The target is a DUF600 family protein from Novosphingobium, and the sequence shown may be only one domain of it. The binder is a minibinder of 67 residues. Everything said here about structure or binding is a model's prediction; nothing has been measured in an experiment.

Target: MGSSDSADRQSNYRRIVDIIDEFVESDGKIFSYCMADDGFVSIAVYSEEGDHILRHDMLDKLSDPVLDAWYAEPKGKRWEYFELIINDADFTFDFTYPGEFDPDEGWSDRETRLLEKNLGRKPVDYGSAEGWVYPE

The site on the target combines three kinds of surface. Strands contribute M35, D37, F40, V41, S42 and R55. Helices contribute L59, D60, S63, D64, L67 and Y71, and also W107, S108, D109 and E111. Loops around D38, G39, D57, P103 to G106 and E130 to P135 complete it. Greasy and aromatic patches therefore sit among many acidic residues, with R55 as the one basic side chain.

Starting design: MEIEVVVDDEDEALRRKVLRKVRRYLEKFLKGDPDTVPFRLRYGPDFAYVVVKNPNGPQPFYIYPDR

The two are predicted to dock like this:
């Protein structure tokens, strides 16, 4: 029971990596910052493109896999956010749990800090996000 | 805080449930010095698509009102 559940857990997170690898065509590092909660998901995926960083909009591909992984965690032991680094064939998840982060740091400030920590200070190309215009 | 919601259907109970979740998560995300953030809300069969404007550009997220 325990090892089957553990193997299922690893499979859930590998699925997220596999989807990112399939759709992000980059020779550099890939960084993802993901938040989830009960019925909520937001994920950013960034790739290092030499002298700049490119943000990929992959929510339509990743929302279900992320929530499947999050709900598979035991109640009371679910992460608040993760940092994911993919570098060639290797990947590392770093999970942060409720109570383990600065409650006064906003989501946008945290994203900026984590992006700079993992990929350095480079200009960011927001891709399709730059083309979004709110209705007036 | 003022939130603008654009919906495809007039299910008032669903709209209220989604708005409640959206407000909770916006307060979580905009902690400190939050601005009123215009966003778009659309309904799919089992989720709402929400876009929040932030310094890093528009950020989409999915809300599943029944999960």
């Amino acid at each position: 029971m325990g090892s089957s559940d553990s193997a299922d857990r690893q499979s859930n997170y590998r699925r997220i990596v596999d989807i990112i690898d399939e759709f992000v065509e980059s020779d550099g590092k890939i960084f993802s910052y993901c938040m989830a909660d009960d019925g909520f998901v937001s994920i950013a995926v960034y790739s290092e493109e030499g002298d700049h960083i490119l943000r990929h909009d992959m929510l339509d591909k990743l929302s279900d896999p992320v929530l499947d992984a999050w709900y598979a965690e035991p109640k009371g032991k679910r992460w608040e956010y993760f940092e994911l680094i993919i570098n060639d064939a290797d990947f590392t998840f770093d999970f942060t749990y409720p109570g383990e982060f600065d409650p006064d740091e906003g989501w946008s400030d945290r994203e900026t800090r984590l992006l700079e920590k993992n990929l350095g200070r480079k200009p960011v190309d927001y891709g399709s996000a730059e083309g979004w215009v709110y209705p007036e | 805080m003022e939130i603008e919601v654009v919906v495809d259907d007039e299910d008032e109970a669903l709209r209220r449930k989604v708005l409640r979740k959206v407000r909770r998560y916006l307060e979580k995300f905009l902690k400190g010095d939050p601005d009123t953030v215009p966003f778009r809300l659309r309904y799919g069969p089992d989720f709402a698509y929400v876009v929040v404007k932030n310094p890093n550009g528009p950020q989409p997220f999915y809300i599943y009102p029944d999960r």

The model does not settle on a placement for this starting binder, so its contacts cannot be described. Each round tries one or more replacements on the working design, the best found so far.

### Round 1: positions 56 and 62

The replacements are N to K at position 56, in a loop of the binder, and Y to R at position 62, in its fourth strand. What the old residues touch is unknown, because the starting pose is unsettled.

The new design is more likely to bind, by the model, and becomes the working design. The binder's K56 forms a salt bridge with the target's D109, and its backbone hydrogen-bonds to Y126. R62 pairs with D60, hydrogen-bonds to S63, lies against L59 and S63, and joins backbones with V41. Positive charge facing acidic residues probably helps, though the two replacements are not separated.

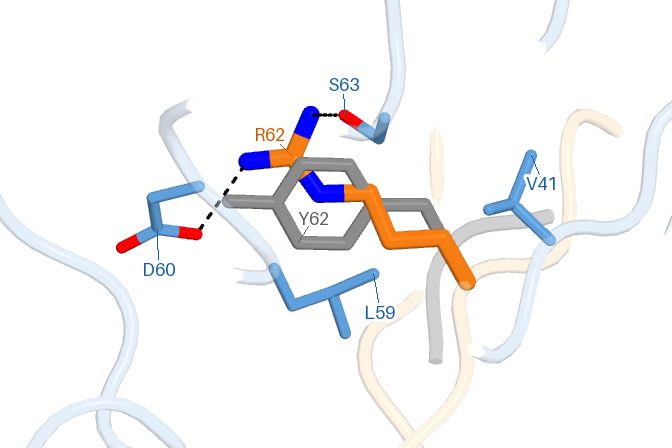
Y to R at position 62, with the old side chain gray, the new one orange, and the target's V41, L59, D60 and S63 blue. These views use one predicted model apiece and draw its polar contacts as dashes; only those that persist from model to model count as bonds in the text.

### Round 2: positions 25, 42 and 60

Here Y becomes E at position 25 in the binder's first helix, R becomes Y at 42 in strand two, and P becomes H at 60 in strand four. Y25 hydrogen-bonds to the target's D37 and rests on F40 and W107. R42 has no lasting contact. P60 sits against L59 and W132, with a backbone hydrogen bond to S42.

The calculation disfavors this trio, and the working design stays. E25 now lies near D37, Y42 only grazes P135, and H60 keeps L59 and W132 but not the bond to S42. The binder's K28 gains a salt bridge with D37 but gives up its contacts with W107. Like charges at E25 and D37 may account for part of the loss.

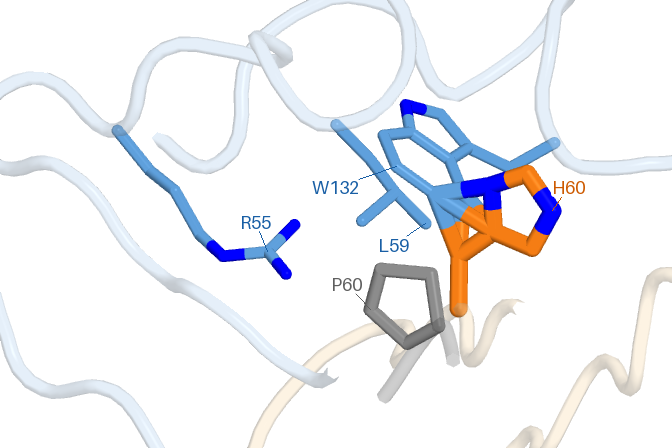
P to H at position 60, near the target's R55, L59 and W132.

### Round 3: positions 25 and 29

Two replacements fall in the binder's first helix: Y to Q at position 25 and F to L at position 29. Y25 has the contacts just described. F29 nestles against the target's M35, F40 and W107, while its backbone hydrogen-bonds to W107 and S108.

Together they are predicted to impair binding, so neither is kept. The model no longer finds a dependable placement, which leaves no new contacts to read. The result does not show which replacement matters more.

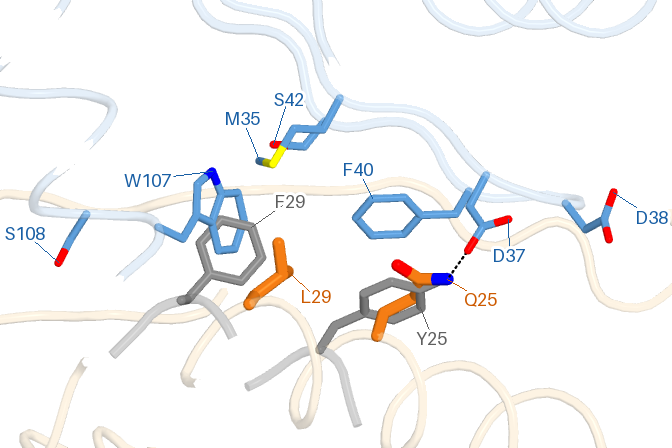
Y to Q at position 25 and F to L at position 29, with the target's M35, D37, F40 and W107 among the residues drawn.

### Round 4: positions 24 and 31

Still in the first helix, R becomes W at position 24 and K becomes H at position 31. R24 has no steady contact with the target, whereas K31 lies along D104 and G106.

Computed binding goes down, and the working design is unchanged. W24 makes only a slight contact with D37. H31 stays beside G106 and hydrogen-bonds to the backbone of D104. Nearby, the binder's Y25 exchanges its bond to D37 for one to the backbone of D38 and leaves W107. Since position 31 remains engaged, the contacts do not clearly explain the drop.

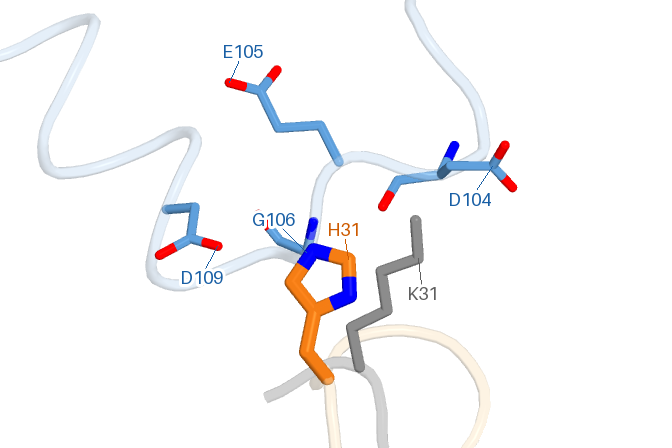
K to H at position 31, beside the target's D104, E105, G106 and D109.

### Round 5: positions 1, 58 and 59

This round changes M to G at position 1, in the binder's leading loop, and P to I at 58 and Q to M at 59, both in strand four. M1 touches nothing steadily. P58 rests on the target's Y126 and W132, with a backbone hydrogen bond to R55. Q59 has only light contact with R55, S108 and E111.

The predicted effect is positive, and all three replacements are carried forward. M59 now lies against S42 and W107, while I58 has only slight contacts with R55, W107 and W132. G1 remains free of the target. Elsewhere, the binder's K28 forms a salt bridge with D37, and D33 reaches W107 and S108. A greasy side chain at 59 plausibly suits the face of W107, but the three changes are not tested apart.

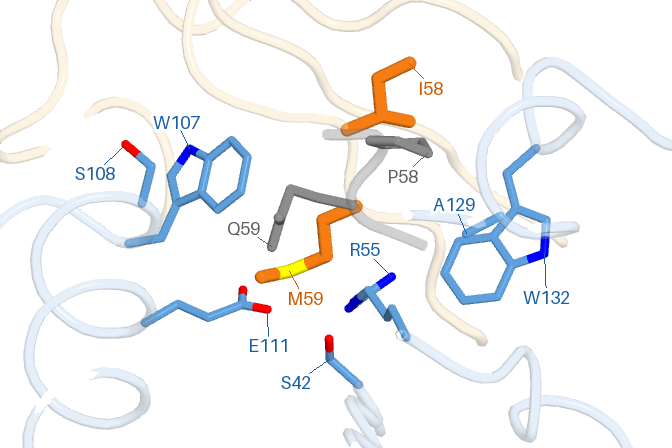
P to I at position 58 and Q to M at position 59, with the target's S42, R55, W107 and W132 among the residues drawn.

### Round 6: positions 53, 59 and 63

The replacements are K to E at position 53 in the binder's third strand, and M to L at 59 and I to Q at 63 in its fourth. K53 brushes the target's W107, M59 covers S42 and W107, and I63 lightly meets G39 and F40.

This version is much less likely to bind, by the model, and is dropped. Its pose is no longer dependable, so no new contacts can be assigned. One possible factor is the polar Q63 where an oily side chain had met F40, but the three effects cannot be separated.

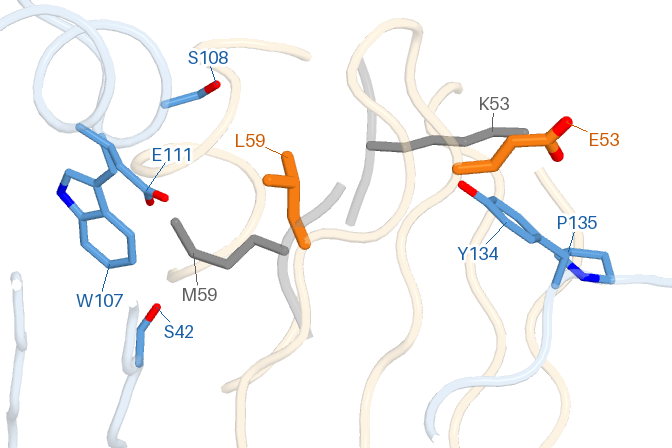
K to E at position 53 and M to L at position 59, with the target's S42, W107, S108 and E111 among the residues drawn.

### Round 7: positions 36, 51 and 59

T becomes A at position 36, in a binder loop; V becomes I at 51, in strand three; and M becomes K at 59, in strand four. T36 hydrogen-bonds to the target's W107 and lies against it. V51 just reaches W132, and M59 covers S42 and W107.

Computed binding goes down sharply, and the working design stands. A36 loses contact with the target, and I51 moves onto Y134. K59 still touches W107 and pairs with E111, but it also lies near the like-charged R55. Alanine cannot replace threonine's side-chain hydrogen bond, a likely part of the cost.

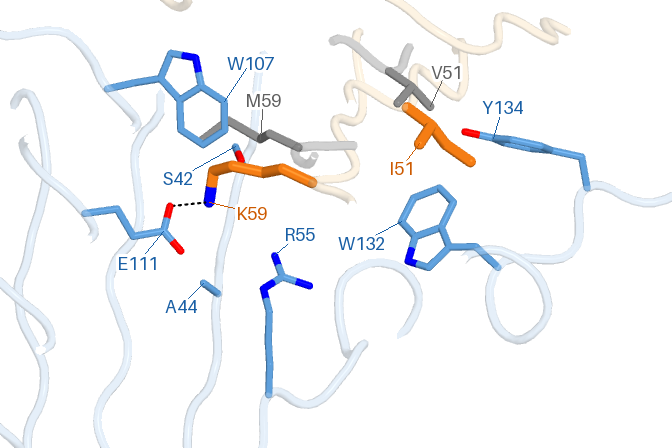
V to I at position 51 and M to K at position 59, with the target's R55, W107, E111, W132 and Y134 among the residues drawn.

### Round 8: positions 63 and 67

I becomes T at position 63, in the binder's fourth strand, and R becomes N at position 67, in the closing loop. I63 has a light touch on the target's G39 and F40. R67 forms a salt bridge with D64 and rests on L67 and Y71.

The calculation strongly disfavors the pair, and neither is kept. The predicted placement becomes unreliable. Asparagine carries no charge to pair with D64, which may contribute, although T63 is also smaller and more polar than isoleucine.

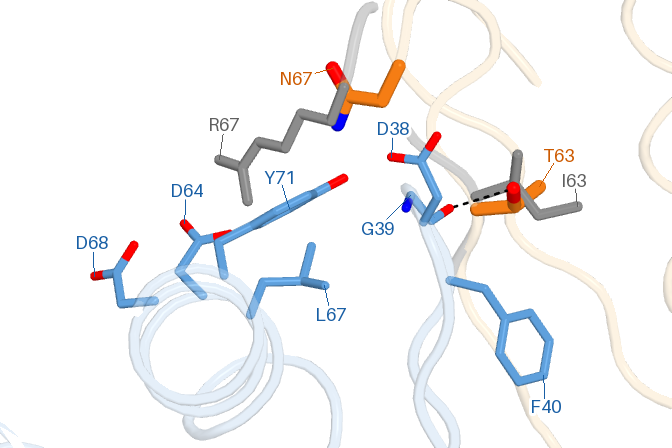
I to T at position 63 and R to N at position 67, with the target's G39, F40, D64 and Y71 among the residues drawn.

### Round 9: position 43

A single replacement, Y to L, is made at position 43 in the binder's second strand. Y43 has no steady contact with the target.

The change is predicted to improve binding, and L43 joins the working design. It too stays clear of the target. The binder's I58, however, now rests on V133 and P135. Because this replacement is alone, the gain belongs to it, but the contacts do not show how it arises.

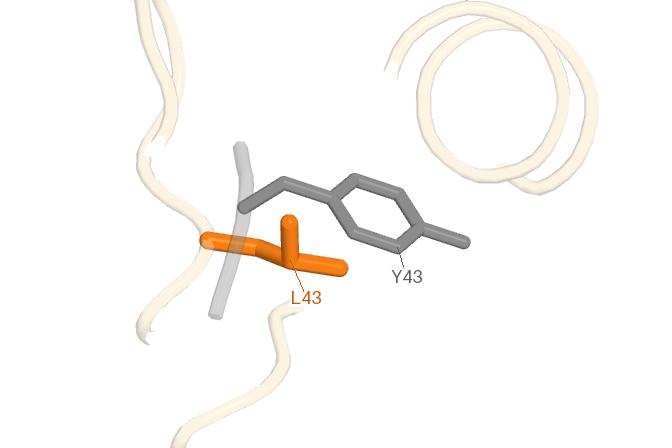
Y to L at position 43, with no target residue close enough to be drawn.

### Round 10: positions 63 and 67

I becomes L at position 63 and R becomes H at position 67. In the working design, I63 sits against the target's F40, while R67 pairs with D64 and lies on Y71.

The predicted effect is strongly negative, so both are discarded. Again the model finds no placement to trust. L63 is still greasy, so losing the firm positive charge at 67 is a reasonable suspect, but the pair does not prove it.

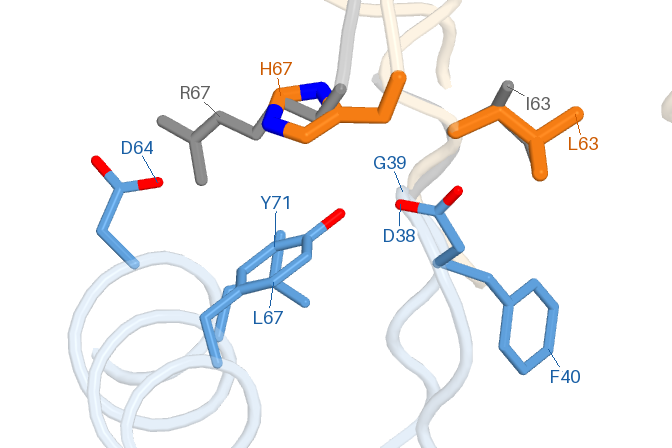
I to L at position 63 and R to H at position 67, with the target's F40, D64, L67 and Y71 among the residues drawn.

### Round 11: positions 49, 55 and 62

Y becomes M at position 49 in strand three, P becomes M at 55 in a loop, and R becomes L at 62 in strand four. Y49 lies on the target's L59 and W132, and P55 barely meets P135 and E136. R62 contacts L59, D60 and S63, hydrogen-bonds to S63, and shares a backbone bond with V41.

The trio is far less likely to bind, by the model, and the working design remains. M49 keeps W132 but not L59, and M55 has no steady contact. L62 retains the backbone bond to V41 and its place against L59 and S63, but not the hydrogen bond or D60. Leucine's lack of polar groups probably matters here.

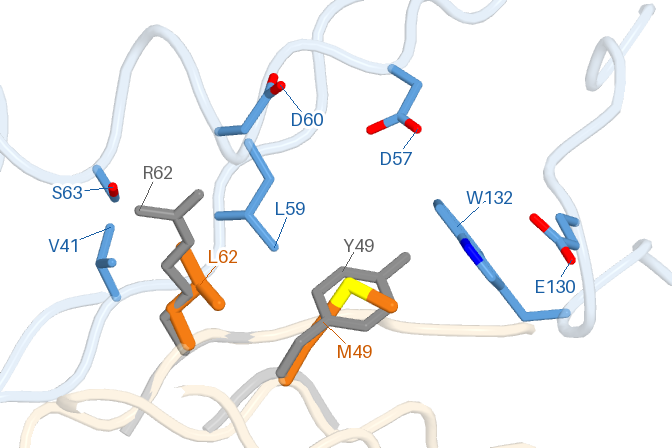
Y to M at position 49 and R to L at position 62, with the target's V41, L59, D60, S63 and W132 among the residues drawn.

### Round 12: positions 25 and 54

The replacements are Y to I at position 25, in the first helix, and N to K at position 54, in the third strand. Y25 hydrogen-bonds to the target's D37 and meets F40. N54 lies against W107 and hydrogen-bonds to S108.

Binding is predicted to be badly impaired, and neither change is carried forward. I25 keeps F40. K54 reaches S108 and pairs with E111, but leaves W107; the binder's T36 also loses W107, and K56 loses its salt bridge with D109. The longer side chain at 54 may disturb this close-fitting patch.

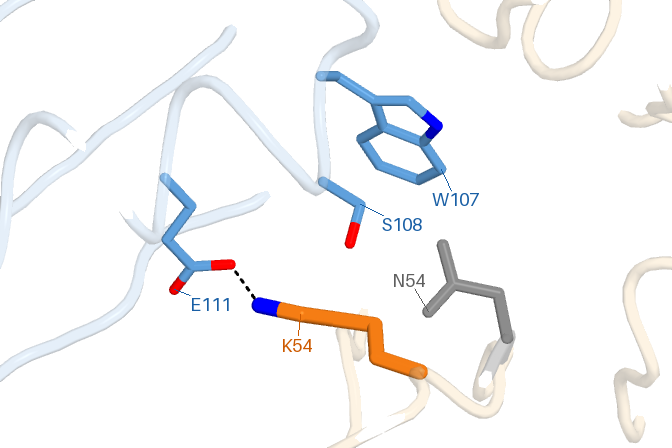
N to K at position 54, near the target's W107, S108 and E111.

### Round 13: positions 40, 61 and 63

R becomes Q at position 40 in the binder's second strand, while F becomes W at 61 and I becomes D at 63 in the fourth. R40 has a marginal contact with the target's W132, F61 fits against F40 and S42, and I63 meets F40.

Computed binding falls steeply, leaving the working design as it was. No reliable pose remains. A charged D63 in place of a side chain that met F40 is a plausible problem, though the larger W61 and the altered position 40 cannot be excluded.

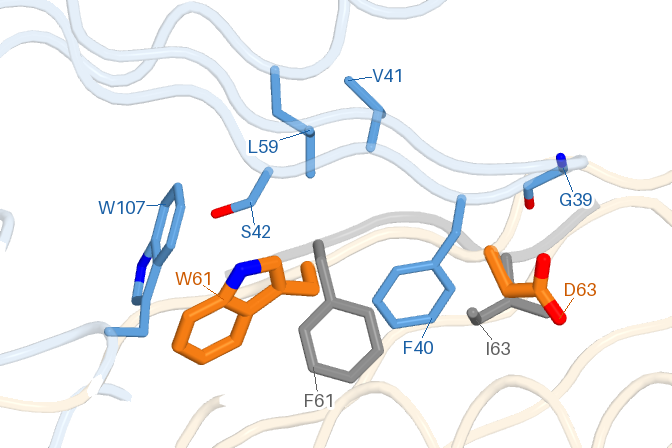
F to W at position 61 and I to D at position 63, with the target's G39, F40, S42 and W107 among the residues drawn.

### Round 14: position 63

I becomes E at position 63, with nothing else replaced. I63 rests on the target's F40.

The calculation heavily disfavors it, and I63 stays. E63 only skims G39 and F40, and the binder's I58 leaves P135. This time the loss belongs to one replacement: a charged side chain is probably poorly suited to the greasy surface of F40.

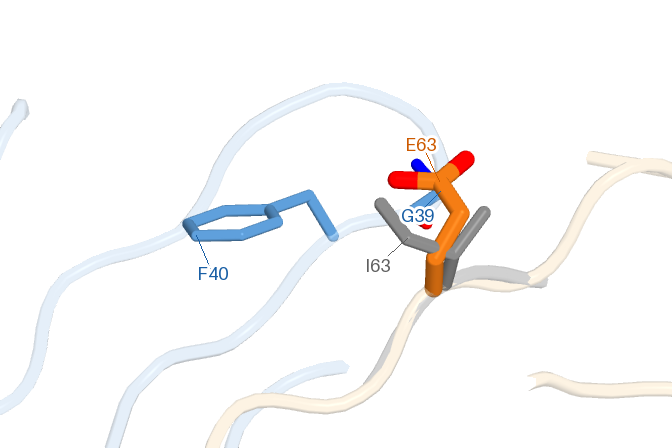
I to E at position 63, beside the target's G39 and F40.

### Round 15: positions 21, 49 and 54

K becomes V at position 21 in the first helix, while Y becomes M at 49 and N becomes Q at 54 in the third strand. K21 hydrogen-bonds to the backbone of the target's D38. Y49 lies on L59 and W132, and N54 engages W107 and S108.

The new version is much less likely to bind, by the model, and is set aside. V21 loses contact with the target, while M49 keeps both its neighbors. Q54 rests on S108 but no longer meets W107, and the binder's T36 loses W107 as well. The extra length of glutamine may upset the fit, though the three changes remain entangled.

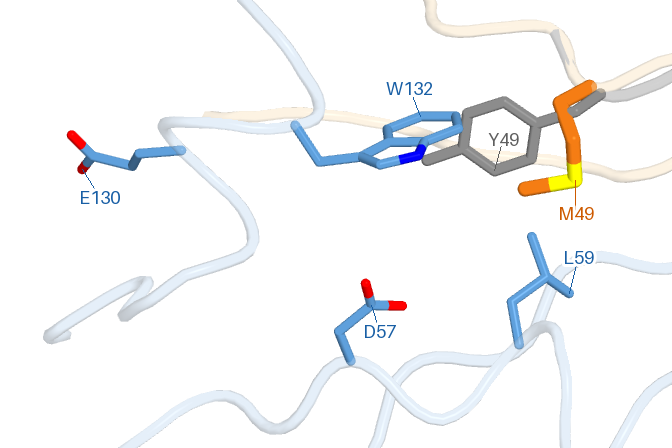
Y to M at position 49, near the target's D57, L59, E130 and W132.

### Round 16: positions 25 and 32

Y becomes Q at position 25 and G becomes H at position 32, both in the binder's first helix. Y25 hydrogen-bonds to the target's D37 and touches F40. G32 has only a backbone-to-backbone hydrogen bond with G106.

The pair is favored by the calculation and enters the working design. Q25 keeps F40 without the bond to D37. H32 lies against P103 and D104, and its side chain hydrogen-bonds to the backbone of P103. Glycine has no side chain to offer, so this added contact is a likely source of the gain, though Q25 may share in it.

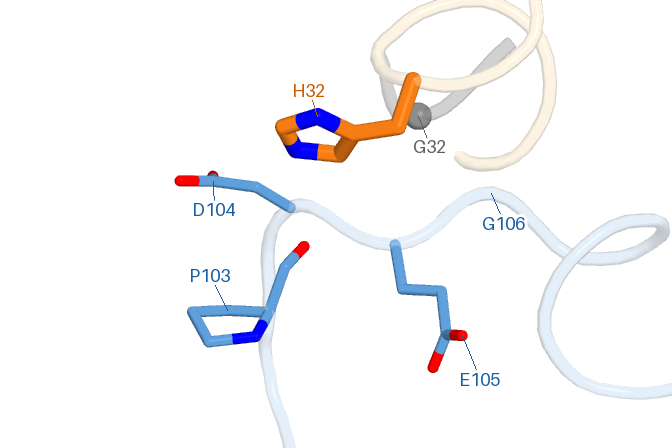
G to H at position 32, beside the target's P103, D104, E105 and G106.

### Round 17: positions 29, 39 and 60

F becomes L at position 29 in the first helix, F becomes R at 39 in strand two, and P becomes V at 60 in strand four. F29 meets the target's F40 and W107, and F39 has no steady contact. P60 touches R55, L59 and W132, with a backbone hydrogen bond to S42.

Computed binding is essentially unchanged, so the working design is retained. L29 keeps W107 but not F40. V60 keeps L59 and the backbone bond, while R39 stays away from the target. Some contacts shrink without a net predicted cost, and the three individual effects remain hidden.

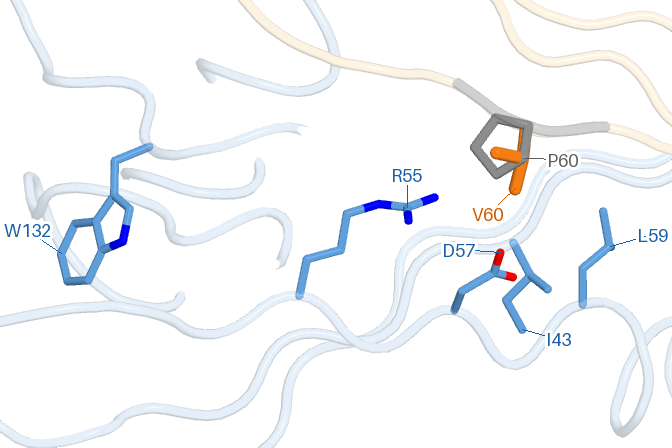
P to V at position 60, with the target's R55, D57, L59 and W132 among the residues drawn.

### Round 18: position 39

F to R at position 39, in the binder's second strand, is now tried alone. F39 makes no steady contact with the target.

Binding is predicted to suffer greatly, and F39 is retained. R39 also makes no steady contact, and the only notable gain is the binder's Y64 against S63. The interface does not explain the fall. Nor does it explain why the same replacement carried no net cost in the previous round's company.

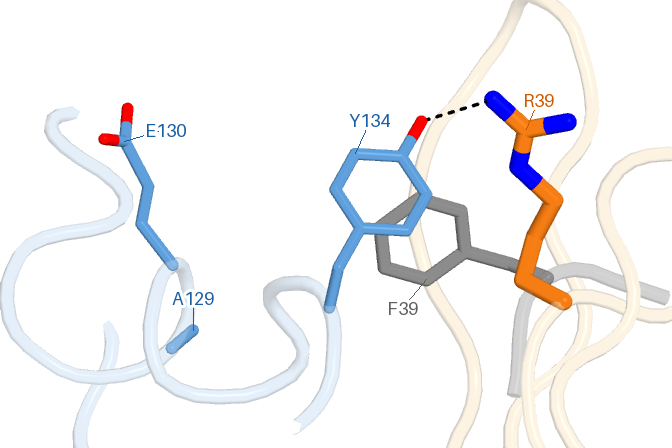
F to R at position 39, with the target's A129, E130 and Y134 drawn.

### Round 19: positions 21, 33 and 36

K becomes S at position 21 in the first helix, while D becomes N at 33 and T becomes M at 36 in the following loops. K21 slightly touches the target's D38 and G39. D33 lies on G106 and W107 and hydrogen-bonds to S108 and the backbone of W107. T36 hydrogen-bonds to W107 and rests on it.

The predicted effect is severely negative, and none of the three is adopted. The placement is no longer trustworthy. Methionine cannot supply threonine's side-chain hydrogen bond, one likely contribution among three.

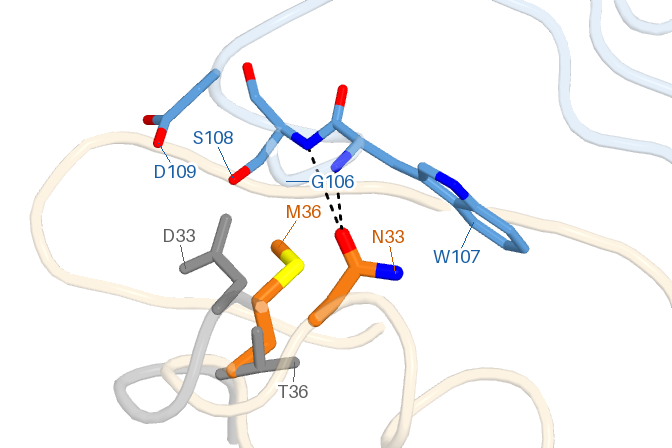
D to N at position 33 and T to M at position 36, beside the target's G106, W107, S108 and D109.

### The final design

The best design overall is the one from round 16. The model places it with confidence and rates it far more likely to bind than the start.

Final design: GEIEVVVDDEDEALRRKVLRKVRRQLEKFLKHDPDTVPFRLRLGPDFAYVVVKNPKGIMPFRIYPDR

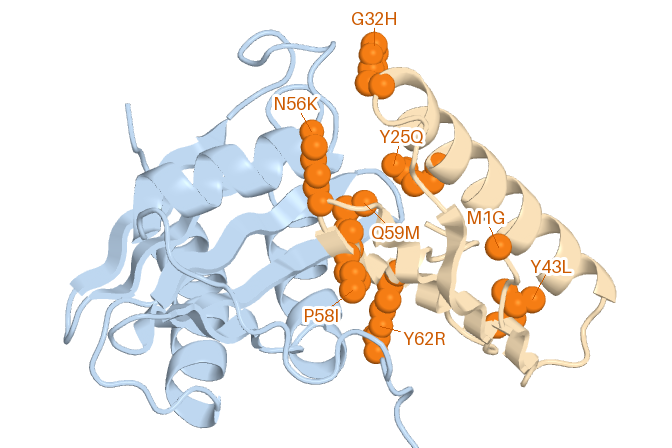
The whole final complex, with the target pale blue, the binder pale orange, and the side chains that differ from the start shown as orange spheres.

### What this target wants from a binder

The predictions favor a binder that surrounds the target's W107. In the final model, F29, D33, T36, V52, N54 and M59 all touch it. Small polar residues look suitable at 36 and 54: both replacements tried at each position accompany large predicted losses, though always alongside other changes. At 59, methionine arrives with a gain, while leucine and lysine appear in much weaker combinations.

Near F40, position 63 wants a greasy side chain. Glutamate alone is strongly disfavored, and isoleucine is the safest choice among those tried. Position 25 tolerates glutamine, but glutamate near D37 is a poor prospect.

The acidic residues favor positive partners: K28 for D37, K56 for D109, R62 for D60 and R67 for D64. Evidence for keeping arginine at 62 and 67 is consistent but never isolated. Histidine at 32 is a promising way to engage P103 and D104.

Finally, positions away from the target deserve care. Leucine at 43 helps on its own, and arginine at 39 hurts on its own, yet neither touches the target steadily. The predictions favor avoiding charge against F40, long side chains at 54, and the assumption that a residue without contacts is free to change.